Designing a minibinder against an anti-anti-sigma factor

A binder at this site on the anti-anti-sigma factor from Actinomycetospora faced a problem of mixed chemistry. Exposed methionine, leucine and phenylalanine side chains lay among acids, arginines and polar backbone groups. Covering nonpolar surface is generally favorable, but a polar group that loses its water needs a new partner.

Target sequence: MMAPRTGGRDAAERWFPVVGDDAVGPGLTVAPTQPRRGVVLVRVLGEIDMLTVQHLRDVVEGAIGAVADERDGELMAPGEVPSVICDLEGVTFLGASGLDVFAAVHETAVERGVHLVLVAAHRTVVRPLHLTALDRRLTVTPAHPEVGRVAAPGRFSR

Starting binder sequence: GDEKFLEGVRKYLPIAKRYSEIVKKDESPDAKEFYKDMPKELARYVIAYLKKKAEERRRRGEQ

Predicted structure:
């Protein structure tokens, strides 16, 4: 019987708590998209904690590798910097394990020559990054940067 | 299994210690809130493990 799991099983709740909001699925959505060659946007929604942090790491490291490979294969316009944009506006919890992953993926991005940007304005993300001084190493911005563009003057003589 | 769970805890504790030591120098309300979040993360992990173990007992032939 494939009955939906809704409130209505009082006896089951006393013995086995209903798998409710606090236990549904992984609790994190990590959705990469590629708006242009050399740029991956990773939208992150939900809770970054011990249960979800490996999935986050896998996706972000994959994105870093993908844009680095595009640069190495000369698939990007001259002067463009391979970039990964992590949109954290939908993050509702950021635990210590998540801070550690951002430190680690930052190191990977530096090693691969990839520009990693965290988009965050809500105190849920900004506060832990500031308290731990990770915002001094990471690029954290309150608004989406102009994606894929290098603000370099490219044309010096003109 | 149980070994993967224990490994997760073993990995987490030094991480939690590192960041709590960085933050403990700060007595602001934000730092105090951060300290509250540290136990919540571990508790969520333990609870999820216990729920998984209870579900496994049920699936393997509840008695």

The binder had 63 residues and met the target with two helices. Every structure and effect described here was computed by a predictive model, not measured. Each round made substitutions in the current lead, the best binder up to that point.

Round 1. E33Q/F34L/E41L/L42Q altered the second helix. E33 had formed salt bridges with target R123 and R127, F34 had packed against target L99, P128 and L131, and L42 against target M50. E41 had hydrogen-bonded to the target backbone at M50, A96 and S97. The variant ranked far lower, and no reliable binding pose emerged. Leucine cannot make glutamate's hydrogen bonds, a plausible cause, although any of the four changes could have contributed.

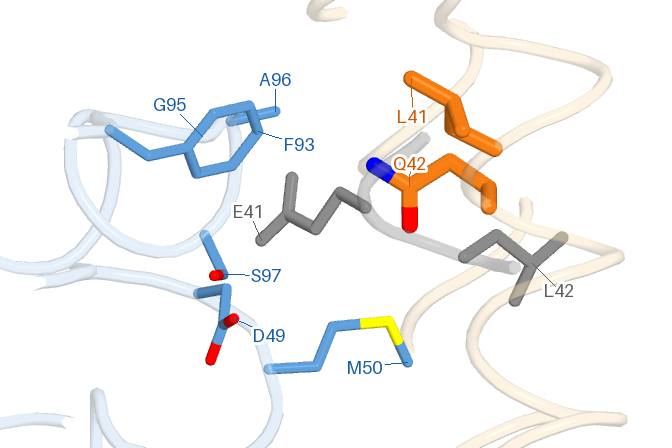
E41L/L42Q is overlaid on the earlier pose, with old side chains gray, new ones orange and target residues, including M50, A96 and S97, blue. Only one of the repeated predictions is pictured each time, with dashes for its possible hydrogen bonds; a bond that most other predictions lack is treated as absent in the text.

Round 2. In D26Y/M38E/R44H/R58K, the main contacts at stake were M38 against target A96 and the salt bridge from R44 to target E47. Loop residue D26 had grazed target L131, and R58 had no regular partner. The set was predicted to be severely damaging and left the binder's placement uncertain. Burying a charge beside alanine and losing a salt bridge may both have been costly.

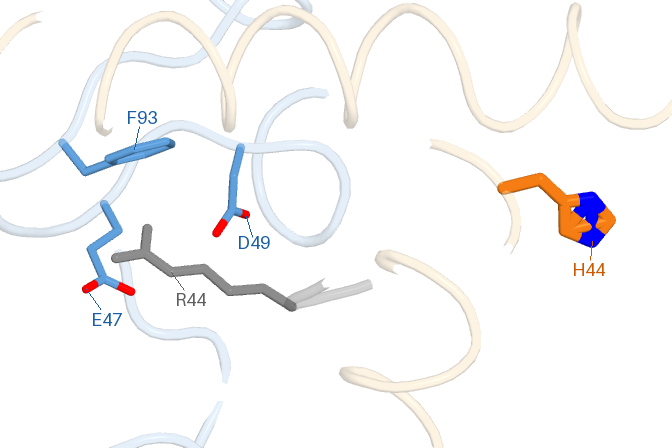
R44H is overlaid on the earlier pose near target E47, D49 and F93.

Round 3. I15Y/D26Y/E41W/R44L revisited D26, E41 and R44 and also replaced I15, which lay against target A96 and D100 from the first helix. This design ranked far lower and could not be placed with confidence. Tryptophan was probably a poor match for the backbone groups that had donated hydrogen bonds to E41, though its effect was not isolated.

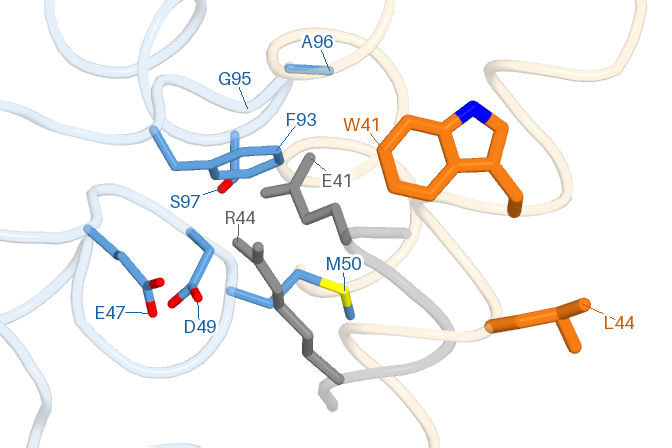
E41W/R44L is overlaid on the earlier pose beside target E47, M50 and S97.

Round 4. E41Q/Y45V neutralized the hydrogen-bonding glutamate and shortened a tyrosine that had covered target M50 and L51. The predicted damage was large, and the pose was unreliable. Glutamine keeps glutamate's approximate shape, so the charge may have mattered, but losing the aromatic cover could equally explain the result.

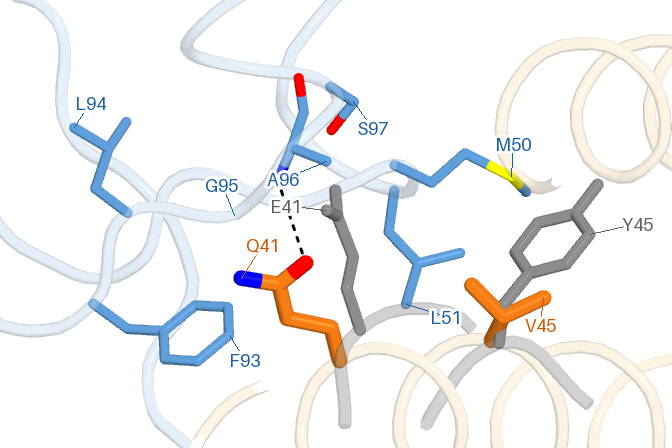
E41Q/Y45V is shown with target M50, L51, A96 and S97.

Round 5. Y12A/A31L removed a ring that had rested on target M50 and S97 and enlarged an alanine that had just reached target L131. The pair ranked far lower, without a dependable pose. A gap at position 12 and crowding at position 31 were both possible causes.

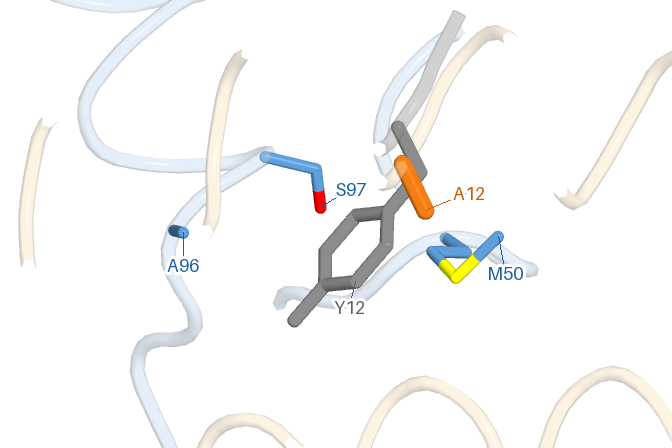
Y12A is overlaid on the earlier pose near target M50, A96 and S97.

Round 6. Y19F/K25D changed a first-helix tyrosine that had contacted target L99, D100, T132 and L134, along with a loop lysine outside the interface. The pair was predicted to be advantageous and became the current lead. F19 kept those neighbors and added target A96, while D25 had no steady contact. Dropping the hydroxyl probably suited this largely nonpolar patch, although the charge reversal may also have helped.

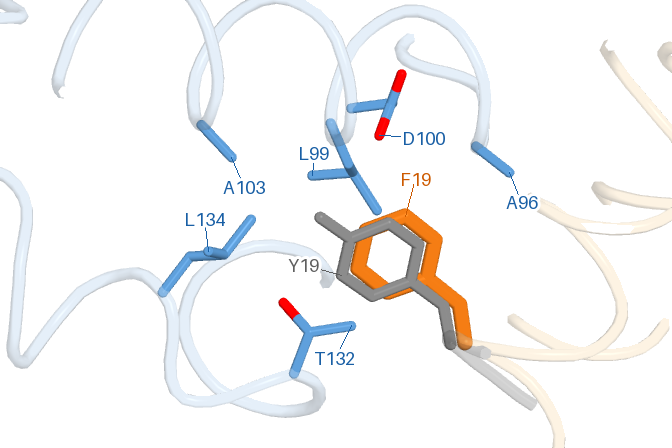
Y19F is shown among target A96, L99, D100, T132 and L134.

Round 7. V9I/R18V enlarged a valine at the edge of target M50 and replaced the arginine that paired with target D100. The result ranked far below the current lead and had no trustworthy pose. Loss of the salt bridge was a likely contributor, and valine also favors helices less than arginine does.

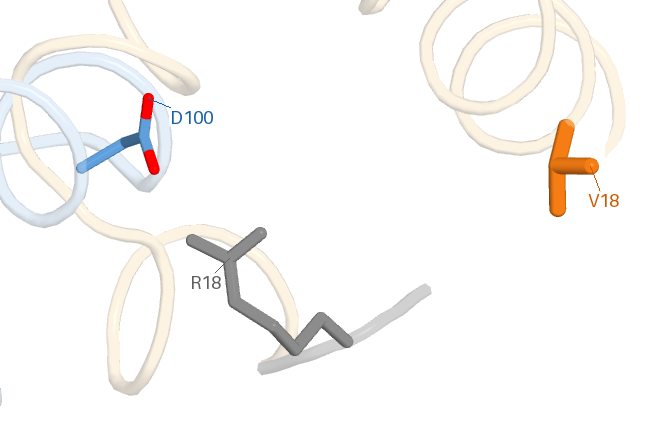
R18V is overlaid on the earlier pose opposite target D100.

Round 8. D30Q/A31K/E33A/E41R replaced two acids paired with target R123, the alanine near target L131, and the backbone-binding glutamate. These substitutions were predicted to be highly damaging, and the binder's position became uncertain. The added positive charge probably suited neither the target's arginines nor its backbone NH groups.

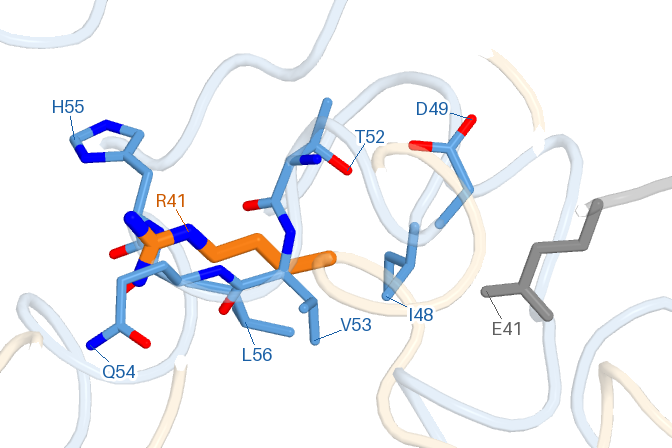
E41R is overlaid on the earlier pose with target D49, T52 and nearby residues.

Round 9. I22H/S28M changed an isoleucine lying against target T132 and a loop serine that brushed target L131. The variant ranked far lower, with no clear pose. Histidine may have fitted poorly in isoleucine's place, or methionine may have disturbed the binder's loop.

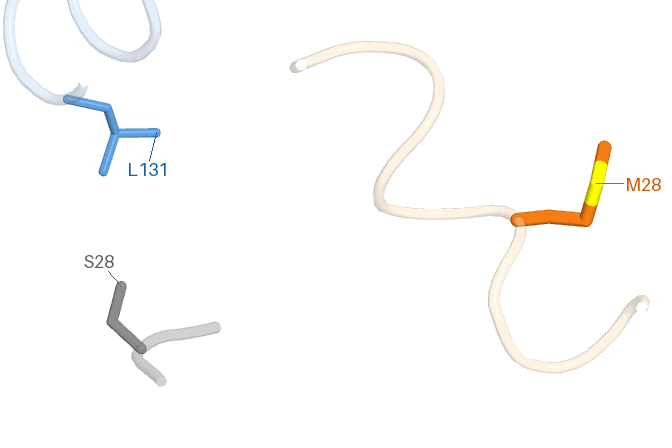
S28M is overlaid on the earlier pose beside target L131.

Round 10. A31W/A48F/K52S put rings in place of alanines next to target L131 and L51, respectively, and shortened a lysine that had lain against target W15 and F16. Severe damage was predicted, and no pose was convincing. Every enlargement of A31 had now accompanied a large drop, which suggested limited room there, although none was tested alone.

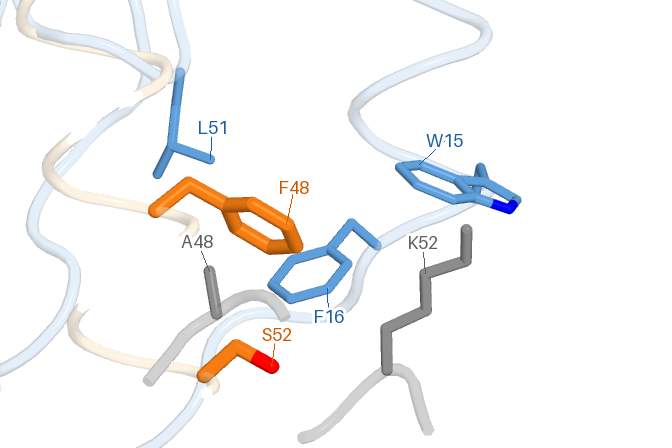
A48F/K52S is overlaid on the earlier pose near target W15, F16 and L51.

Round 11. G1S/Y12F/V23I altered the free amino terminus, the ring on target M50 and a valine on target L131. It ranked higher, and all three substitutions were carried forward. F12 contacted target A96 and S97 as well as M50, I23 stayed on target L131, and S1 had no regular partner. A closer nonpolar fit at position 12, position 23 or both was the likely reason.

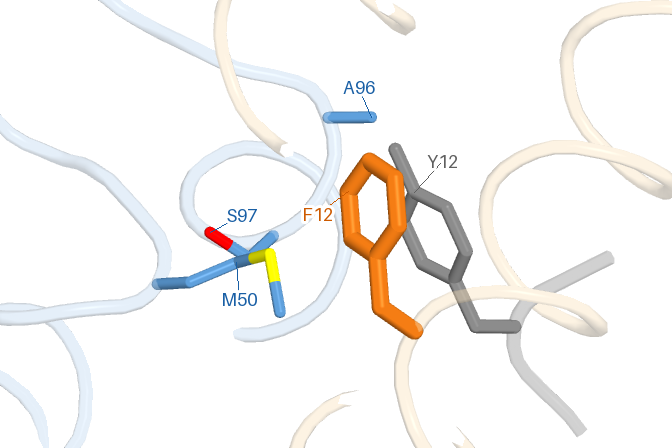
Y12F is shown against target M50, A96 and S97.

Round 12. G8N/V46I replaced a glycine that skimmed target M50 and a valine outside the interface. The pair was predicted to be tolerated, with essentially unchanged rank, and was not kept. Neither new residue gained a contact. Elsewhere, R44 lost salt bridges to target E47 and D49, and E41 lost touch with target F93, suggesting that these interactions were dispensable here.

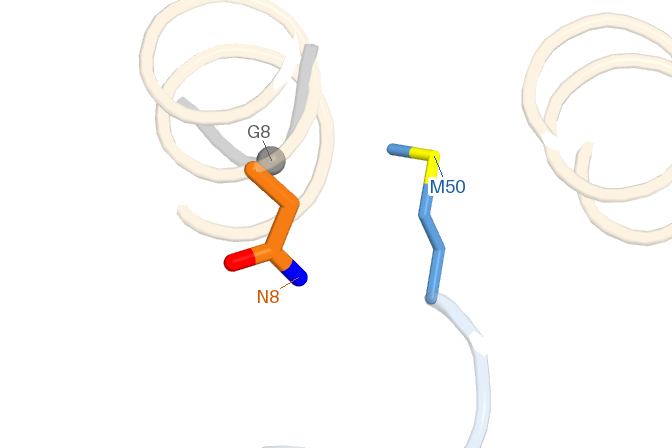
G8N is shown near target M50, with the old binder overlaid on the new pose.

Round 13. K4T/R18E/F19M/A48S changed a lysine with no steady contact, the arginine paired with target D100, the ring on the patch around target L99, and the alanine on target L51. The design ranked far lower, and its pose was unresolved. Glutamate would be expected to repel target D100, consistent with round 7, but losing the ring could also have mattered.

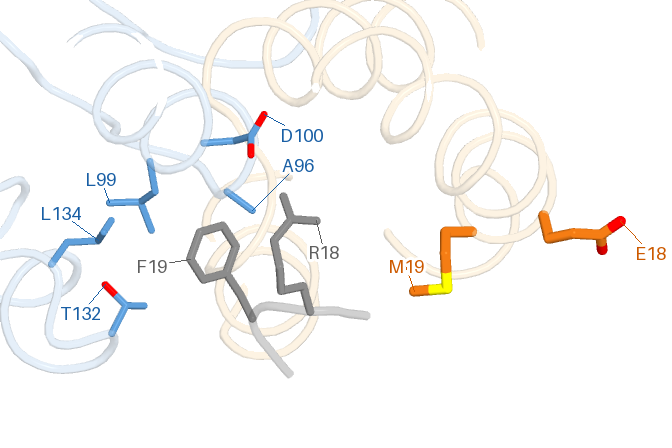
R18E/F19M is overlaid on the earlier pose by target L99, D100 and T132.

Round 14. I15L/F19Y/D26N/L42Y restored the hydroxyl at position 19 and changed I15 on target A96 and D100, D26 near target L131, and L42 on target M50. The combination was predicted to be strongly damaging. The pose shifted, L15 retained only target D100, and Y42 scarcely reached target M50. Binder I22, I23 and M38 also lost their packing. Since the starting design had accommodated Y19, the altered shapes at positions 15 and 42 probably contributed.

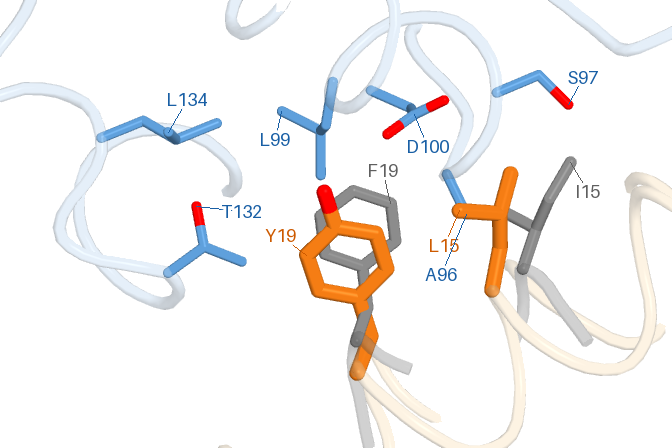
I15L/F19Y is shown with target A96, L99, D100 and T132.

Round 15. G8N/P14A/P39A/E55R changed the glycine bordering target M50 and three helical residues without steady target contacts. This variant ranked higher and became the current lead. In a shifted pose, N8 lay against target W15 and hydrogen-bonded to the backbone of target F16, while R55 grazed target D22 and A23. Binder K4 reached target F16, and binder K11 reached target W15, though near the like charge of target R57. G8N had brought no gain in round 12, so replacing the prolines may have helped by making the helices more regular.

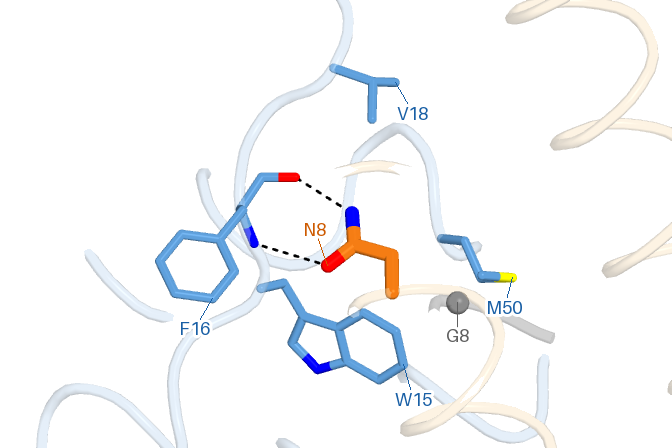
G8N is shown with target W15, F16, V18 and M50.

Round 16. V9D/K11R/D26N/E33V included the lysine that touched target W15 and hydrogen-bonded to the backbone of target E13. V9 and D26 had only brushed target M50 and L131, and E33 by now had no steady partner. The rank was about the same, so the current lead stayed. The pose moved again, R11 made no lasting contact, and K4 and N8 let go of the target loop. Those recently gained contacts therefore seemed unnecessary for holding the rank.

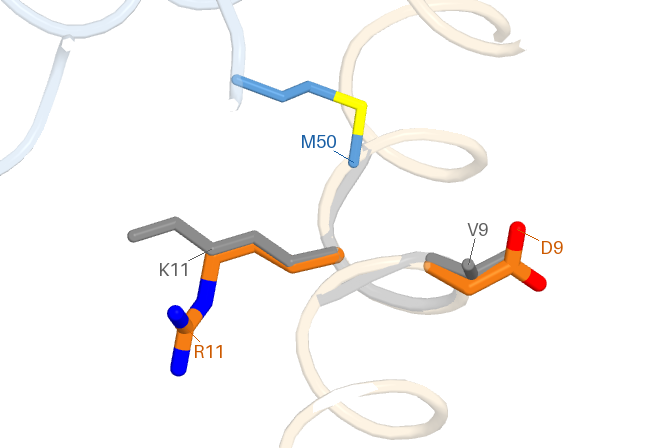
V9D/K11R is shown with target M50, with the old binder overlaid on the new pose.

Round 17. E3K/Y35R/V46I/I47A involved four residues that had no consistent contact with the target. The set was predicted to be tolerated but offered no gain and was not adopted. The new side chains also stayed off the interface, which probably explained the outcome, although F12 picked up a contact with target S97.

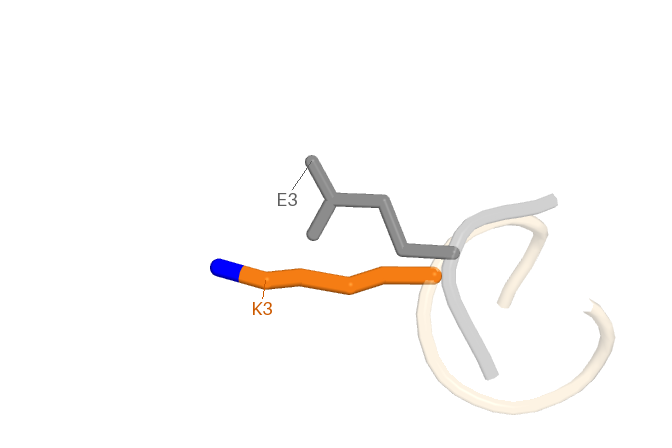
E3K is shown with no target residue close enough to be drawn.

The best design came from round 15 and ranked far higher than the start. It carried G1S/G8N/Y12F/P14A/Y19F/V23I/K25D/P39A/E55R, accumulated in rounds 6, 11 and 15.

Final binder sequence: SDEKFLENVRKFLAIAKRFSEIIKDDESPDAKEFYKDMAKELARYVIAYLKKKARERRRRGEQ

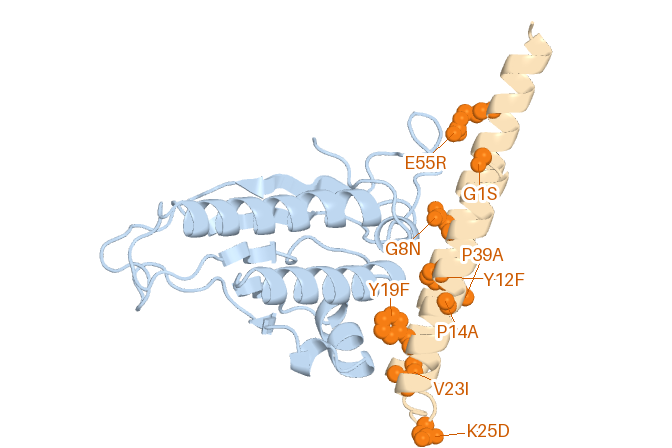
The final complex is shown with the target pale blue, the binder pale orange and side chains that differ from the start as orange spheres.

For this target, the predictions favored a nonpolar binder face. Phenylalanines at positions 12, 19 and 34 together covered target M50, A96, L99 and P128, supported by isoleucines at 15, 22 and 23 and by M38. Binder L42, Y45 and A48 covered target M50 and L51. The favored polar residues were E41 for the target backbone at M50, A96 and S97, R18 opposite target D100, and D30 facing target R123 and R127. Alanine in place of the helical prolines at 14 and 39 also accompanied a gain.

The predictions disfavored designs that replaced E41 or R18, enlarged A31, removed interface rings, or put polar side chains at positions 22, 38 or 42. Peripheral positions such as 3, 11, 35, 46 and 47 accepted change. Because substitutions always came in groups, each of these preferences remained an inference about predicted binding.